# Reading a nanobody interface on a bacterial YcfA family protein

The surface that this nanobody covered on its target, a bacterial YcfA family protein, centred on a helix near the N-terminus. Valines lay there among acidic side chains, and strands, loops and another helix formed the rim.

Target sequence: MPKLKRLSGREVVVFCEQYDFKVSRQKGSHINLTRLASGNKQVVTIPNHKEIDRGTLHNIFKKLLSFISETELRKFFYTGN

Starting nanobody: QVQLVESGGALVQPGGSLRLSCAASGFTVRDNAMRWYRQAPGKEREWVATILENPDIIAYEDSVKGRFTISRDDARNTVYLQMNSLKPEDTAVYYCAKKISSSQSGTLEYSWGQGTQVTVSS

Computed backbone of the complex, before any changes:
Amino acid sequence: MPKLKRLSGREVVVFCEQYDFKVSRQKGSHINLTRLASGNKQVVTIPNHKEIDRGTLHNIFKKLLSFISETELRKFFYTGN
Amino acid sequence: QVQLVESGGALVQPGGSLRLSCAASGFTVRDNAMRWYRQAPGKEREWVATILENPDIIAYEDSVKGRFTISRDDARNTVYLQMNSLKPEDTAVYYCAKKISSSQSGTLEYSWGQGTQVTVSS
């Protein structure tokens, strides 16, 4: 049964960078990621916490579904079956 | 021309330590996210560690956290992987990687080094 992993903000940022997201601003507790895809600017904000709150992490996962394939996102965000 | 040359791989006993180096040429490591991957026999190449342009942003694969440390030396244009408390499951060819930008394809591609063999065995 897949479970949402316990992830840090830095782990999520590094994952997103693989898909061409770049840090566009970092201020205190938040890191803004930006990617230009097909002329459209895509933005995601990641809390820079050692462990992201599980509700917040789930919301980040759902936002990223608009930008990154569900297969790749599930491999990173969820434990195996 | 972009080149990555890994070195430092060796045969070590469990619990041992190694420091891998990745000498880069044709680009500046300071301005690029740099990565280590590894490939064990019969397995796919798997991600190990990444250091971003901002060197405070570092992440590790779960099985190496607390044992491996990625770092870089901007003056020597070199990336390092310090590996401590080595285990037999760390046996692999270790590759340094840099992402190649391809805006037209939308596909992520990496420039790889030749790899360096790490073997952890009694």
């Amino acid at each position: 049964m897949p479970k949402l992993k316990r992830l840090s903000g830095r782990e999520v940022v590094v994952f997103c960078e693989q898909y061409d997201f770049k840090v566009s601003r970092q201020k205190g507790s938040h890191i803004n990621l930006t990617r230009l895809a097909s002329g459209n600017k895509q933005v995601v904000t990641i809390p820079n916490h050692k462990e992201i709150d599980r509700g917040t992490l789930h919301n980040i996962f759902k936002k990223l579904l608009s930008f990154i394939s569900e297969t790749e996102l599930r491999k990173f965000f969820y434990t195996g079956n | 021309q972009v080149q990555l040359v890994e070195s430092g791989g060796a045969l070590v006993q469990p619990g041992g330590s190694l420091r891998l180096s990745c000498a880069a040429s044709g680009f500046t490591v300071r301005d690029n996210a740099m990565r280590w991957y590894r490939q064990a026999p019969g397995k796919e190449r798997e991600w190990v560690a990444t250091i971003l342009e901002n060197p405070d942003i570092i992440a590790y694969e779960d099985s190496v956290k607390g044992r491996f440390t990625i770092s870089r030396d901007d003056a020597r244009n070199t990336v390092y992987l310090q590996m401590n408390s080595l285990k037999p499951e760390d046996t692999a060819v270790y590759y340094c990687a840099k992402k190649i930008s391809s805006s037209q394809s939308g596909t992520l591609e990496y420039s790889w080094g030749q790899g360096t063999q790490v073997t952890v065995s009694s």

Residues are numbered sequentially along each chain, without an antibody numbering scheme. All structures and binding effects here were computed, and only experiments could confirm them.

At the start, the binder's CDR2 residues T50, L52 and A59 surrounded target V14. Binder R35, in CDR1, formed a salt bridge with target E17, and framework K65 paired with target E11. CDR3 lay across target E17 to D20. Each step was compared with the working design, meaning the best sequence up to that point.

## CDR3 at the end of the helix

Step 1, K99→R + S103→Y, outperformed the starting nanobody in silico. The arginine kept the lysine's salt bridges to target E17 and D20 and added contact with Q18, though it sat near the target's positive K22. Where S103 had made no steady contact, tyrosine rested against target Y19 and hydrogen-bonded through its backbone to D20. Binder Q104 also engaged target D20 and A37. This comparison alone could not divide the credit, and both changes were carried forward.

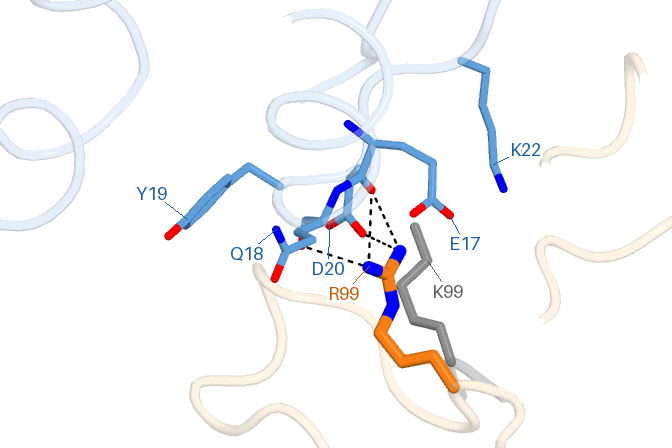
K99→R beside target E17, Q18, D20 and K22, with the old side chain in gray, the new one in orange and target residues in blue. Here and below, any dashes link polar atoms that lie close in one sampled model; the text counts only contacts that most of the models share.

## CDR2 and CDR3 along the helix

Step 2 combined T50→W + I57→D in CDR2, and predicted affinity fell sharply. T50 had lain against target V14, and I57 against V13. The variant could not be placed reliably on the target, so its contacts were unknown. Tryptophan may have been too bulky, or aspartate too polar beside a valine.

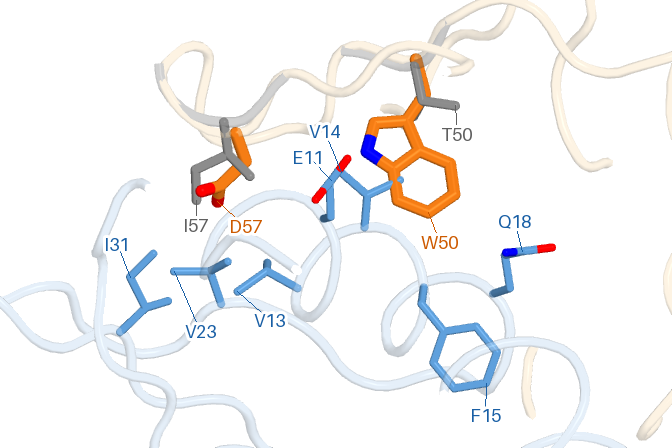
T50→W + I57→D overlaid on the earlier pose, near target V13, V14 and V23.

With E53→D + A59→G + Y103→T, step 3 came out far behind in the prediction. No dependable pose emerged. Each change shortened a binder residue at the interface: E53 had paired with target K22, A59 had touched E11 and V14, and Y103 had met Y19. Lost reach was a plausible cause, but no single change could be blamed.

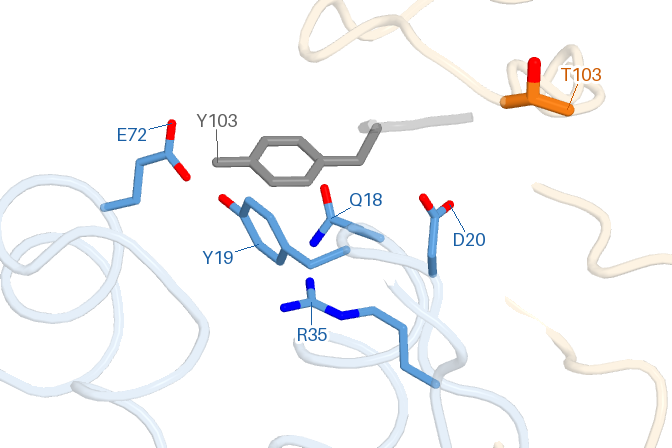
Y103→T superposed on the earlier pose, with target Y19, D20 and E72.

Step 4, R99→F, underperformed badly in silico. Phenylalanine could reproduce neither arginine's salt bridges to target E17 and D20 nor its hydrogen bonds to the helix backbone. The variant's placement was uncertain, but the result suggested that this acidic site suited a positive side chain.

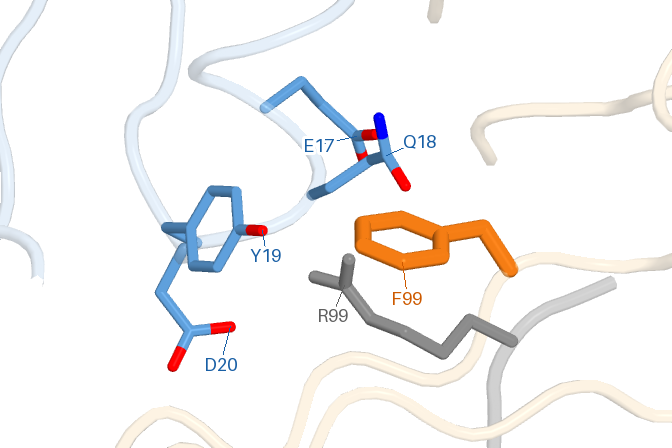
R99→F laid onto the earlier pose, facing target E17, Q18, Y19 and D20.

Predicted affinity dropped steeply with L52→Y + S102→K in step 5. L52 had fitted against target V14 and E17, whereas S102 had only grazed D20. A larger ring at position 52 may have crowded the helix, although there was no trustworthy pose to confirm it. The step 1 sequence remained the working design.

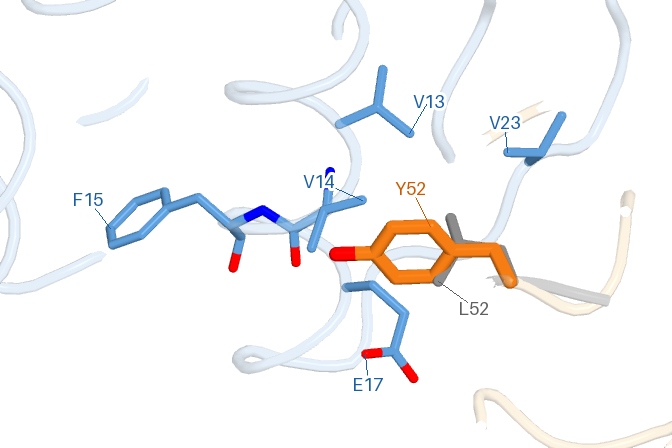
L52→Y overlaid on the earlier pose, beside target V13, V14 and E17.

## Around target D20 and K22

Step 6, S102→K + Y103→L, came out behind in the prediction. Like the serine before it, K102 scarcely reached target D20, so its charge earned no salt bridge. L103 leaned on D20 but lacked the tyrosine's contact with target Y19 and its backbone hydrogen bond. Binder L108 settled against target Q18 and Y19, apparently without making up the difference.

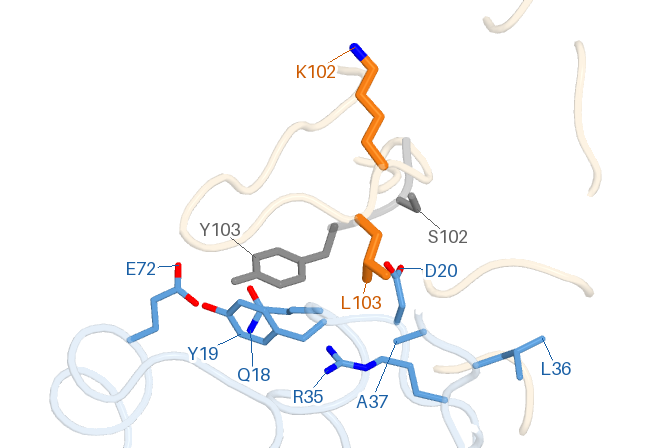
S102→K + Y103→L with target Q18, Y19, D20 and A37.

In step 7, Q104→P lowered predicted affinity. Glutamine had touched target A37 and bonded through its backbone to D20, while proline held no steady contact. Proline restricts the backbone and has no amide hydrogen, so it may have reshaped CDR3. Binder R99 also lost its hold on target E17, although new contacts appeared elsewhere, including a hydrogen bond from binder Y37 to target Q18.

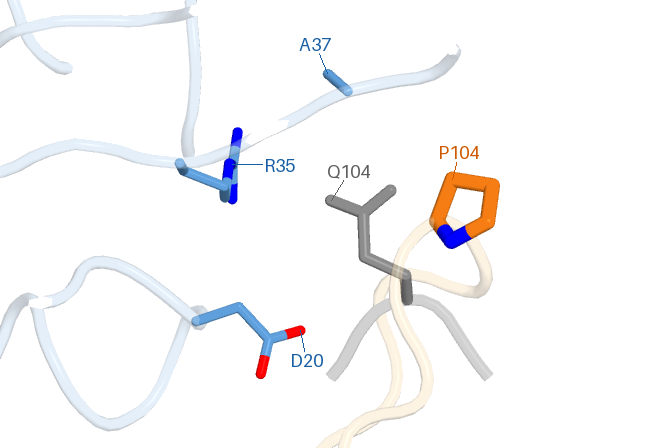
Q104→P beside target D20, R35 and A37.

The E53→L variant of step 8 underperformed in silico. This CDR2 glutamate had sat near the like charge of target E17 while forming a salt bridge with K22. Leucine removed both interactions and found no lasting partner, suggesting that the attraction had been worth more than the repulsion cost.

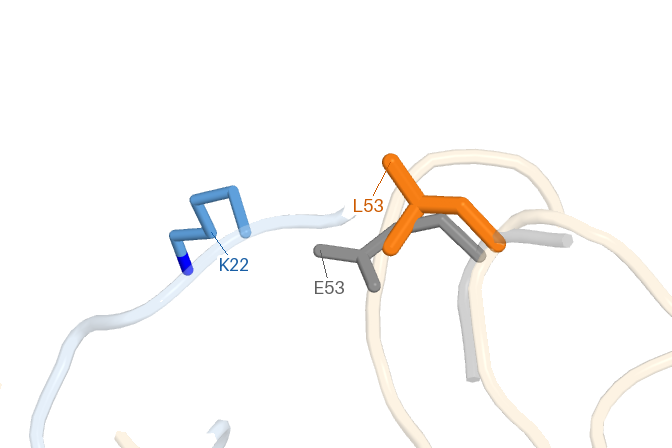
E53→L next to target K22.

Step 9 tried R99→Y, and predicted affinity fell a long way. The variant had no reliable pose. Tyrosine offered a hydroxyl that phenylalanine lacked, but still no positive charge for target E17 and D20. Either the missing charge or the bulk of a ring could have explained both aromatic results.

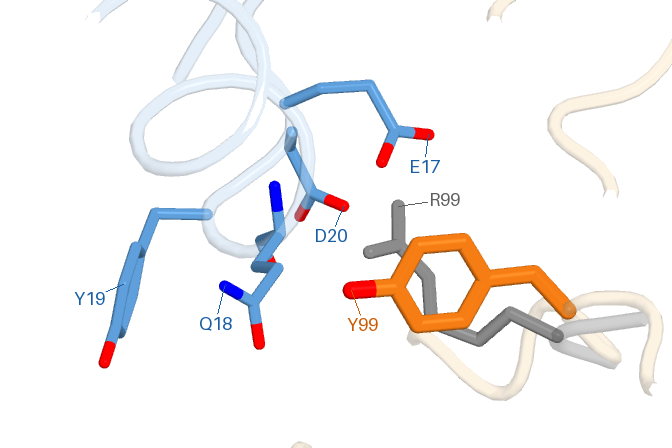
R99→Y superposed on the earlier pose, near target E17, Q18 and D20.

D56→F + Y103→L + L108→D put step 10 far behind in the prediction. The backbone of D56 had bonded to target R10, Y103 had rested on Y19, and L108 had brushed Q18. The new contacts could not be established. Aspartate at 108 brought negative charge toward an acidic surface, one possible cause among these changes.

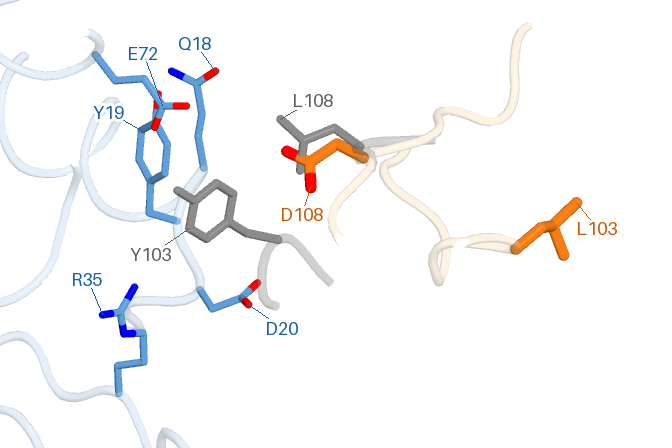
Y103→L + L108→D laid onto the earlier pose, with target Q18, Y19 and D20.

Step 11, R99→K, raised predicted affinity and became the working design. Lysine kept the salt bridge to target D20 and the packing against Q18, and binder A33 now touched target E17. It gave up arginine's bonds to E17 but no longer approached K22, so the contacts did not clearly explain the gain. This sequence differed from the start only by S103→Y, which identified the tyrosine as the helpful change in step 1.

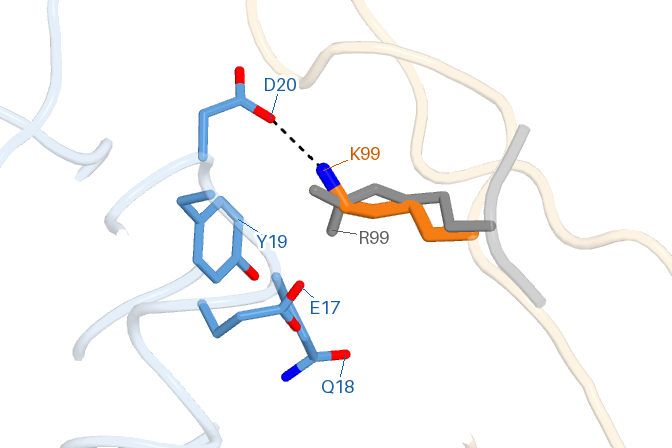
R99→K among target E17, Q18, Y19 and D20.

Step 12, E53→Y + K99→R + Y103→S, underperformed the new working design in silico. Y53 lay against target E17 but lost the salt bridge to K22, and S103 only skimmed Y19 and D20. R99 bridged to both E17 and D20, though again close to K22. Earlier steps gave grounds to suspect each of these changes.

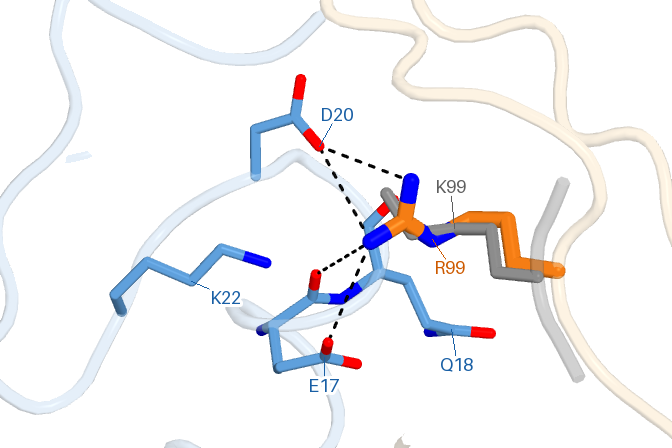
K99→R with target E17, Q18, D20 and K22.

Predicted affinity fell in step 13, with E53→S + Y103→P. Neither new residue held on to the target, so the pairing with K22 and the tyrosine's contacts with Y19, D20 and S69 disappeared. Binder Q104 also let go of target L36 and A37, as though the disturbance had spread along CDR3.

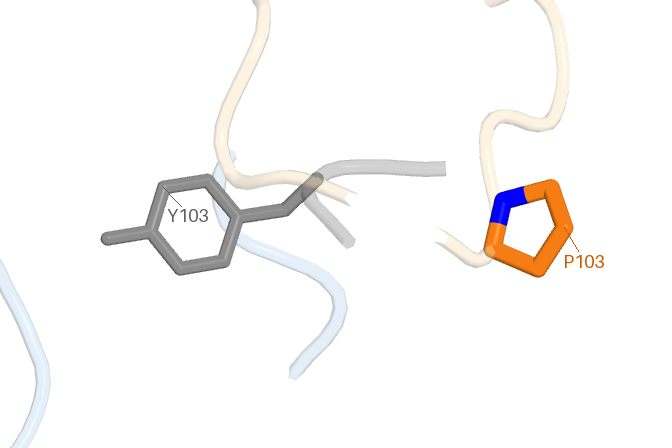
Y103→P, with the earlier binder laid onto the new pose.

## CDR3 between the helix and the rim

Step 14, Y103→S + T107→P + L108→P, came out ahead in the prediction, and all three changes entered the working design. S103 gave up the tyrosine's contacts. However, P107 lay against target E72, where threonine had found no steady partner, and P108 preserved leucine's packing on Q18 and Y19. Binder R35 gained contacts with target V14 and Q18, and K99 regained its salt bridge to E17. The prolines may have stiffened CDR3 in a suitable shape, though neither was tested alone.

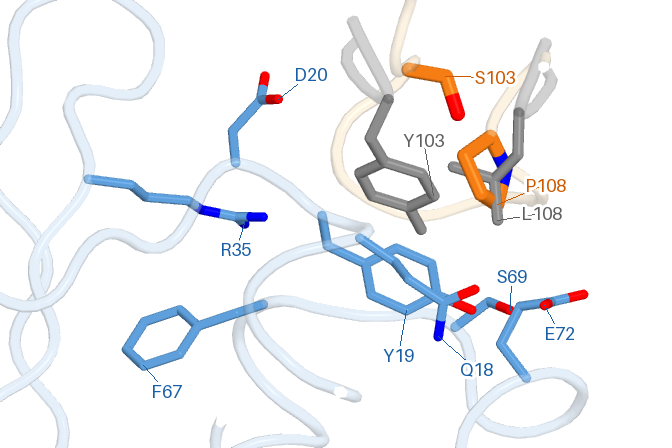
Y103→S + L108→P near target Q18, Y19, S69 and E72.

With S105→Y + G106→K, step 15 underperformed in silico. The backbone of S105 had hydrogen-bonded to target S69, which tyrosine merely brushed, and K106 made only glancing contact with Y19. Binder R35 lost its newly gained contacts too. This stretch of CDR3 may have needed small residues to approach the rim.

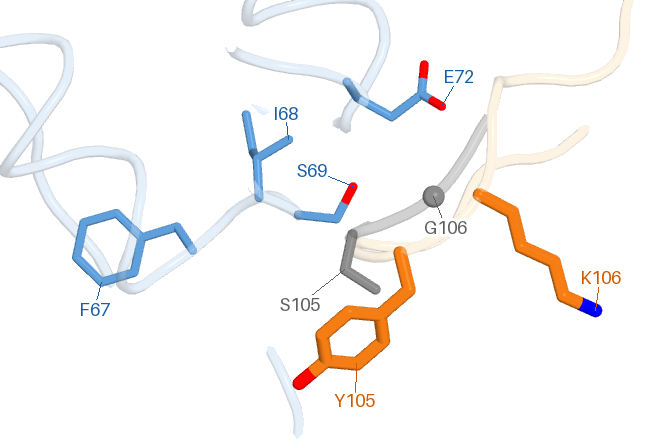
S105→Y + G106→K beside target F67, I68, S69 and E72.

Step 16, K99→R, left predicted affinity about level, and lysine stayed. Arginine made much the same contacts with target E17 and Q18 but lacked the salt bridge to D20, while binder S105 added a hydrogen bond to target S69. Lysine's advantage in step 11 therefore seemed to depend on the surrounding loop.

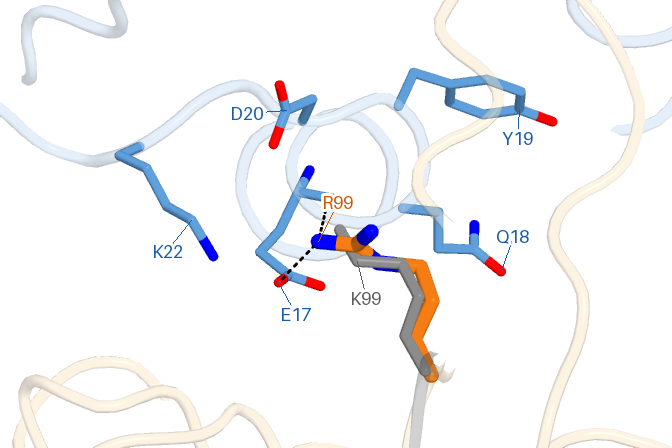
K99→R facing target E17, Q18, D20 and K22.

Q104→S, in step 17, came out far behind in the prediction. Glutamine had stretched across target D20, R35 and A37, hydrogen-bonding to D20 and the backbone of L36. Serine only grazed target Y19 and R35, and the binder's own R35 lost contacts with the helix. Polarity without glutamine's length appeared insufficient here.

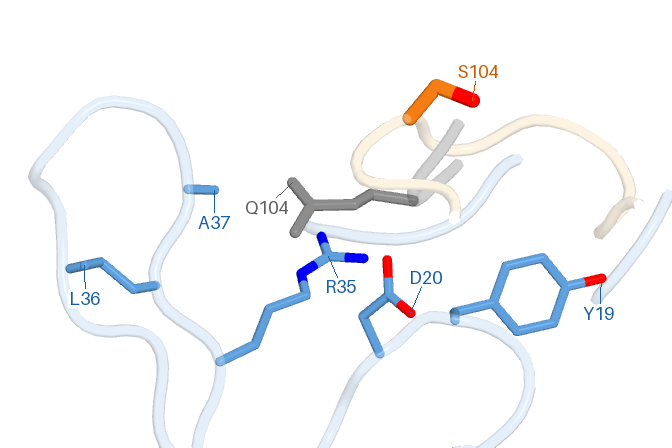
Q104→S with target Y19, D20, R35, L36 and A37.

Step 18 made I58→E + I100→V + P107→T, and predicted affinity fell. Binder position 58 remained at the fringe of target R10, and position 100 had no steady contact in either form. T107 replaced proline's packing on target E72 with a hydrogen bond, while binder S102 lost its bond to the backbone of Q18. A looser CDR3 was one possible explanation, but the contacts did not single out a cause.

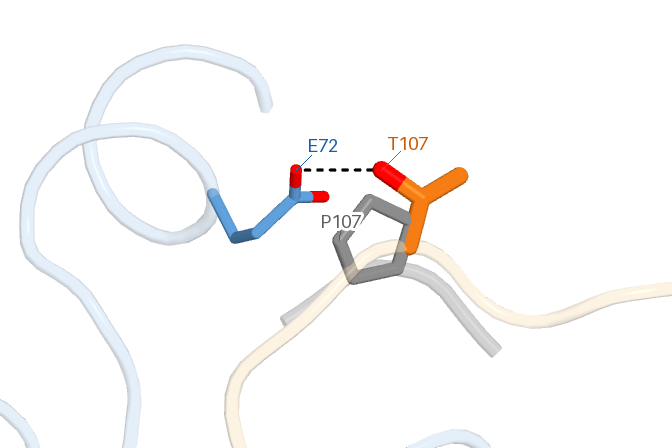
P107→T beside target E72.

## The interface as a whole

The best of the series was the step 14 design. It differed from the start only by T107→P + L108→P, yet far outperformed it in silico, with a confidently modelled interface.

Final nanobody: QVQLVESGGALVQPGGSLRLSCAASGFTVRDNAMRWYRQAPGKEREWVATILENPDIIAYEDSVKGRFTISRDDARNTVYLQMNSLKPEDTAVYYCAKKISSSQSGPPEYSWGQGTQVTVSS

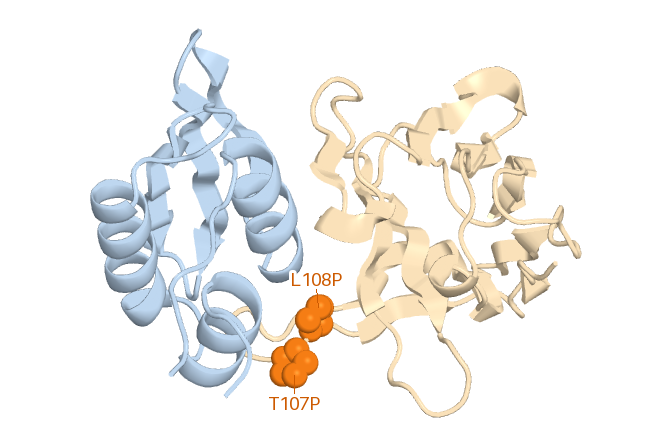
The final complex, with the target in pale blue, the binder in pale orange and the side chains of T107→P + L108→P as orange spheres.

The predictions favored a binder that met this target's charges with opposite ones: binder R35 at target E17, K65 at E11, E53 at K22, and a flexible positive residue at 99 near E17 and D20. Lysine there matched or beat arginine. Around target V14, they favored keeping the binder's modestly sized T50, L52 and A59, with nonpolar I57 nearby, although these were only changed in combination.

In CDR3, the predictions favored a long, polar glutamine at 104, small residues at 105 and 106 beside target S69, and paired prolines at 107 and 108 against target E72, Q18 and Y19. Tyrosine at 103 helped the original loop, but the best design did without it. They weighed against aromatic rings at 99, proline or serine at 104, loss of the acid at 53 and, less certainly, added bulk against the helix's valines.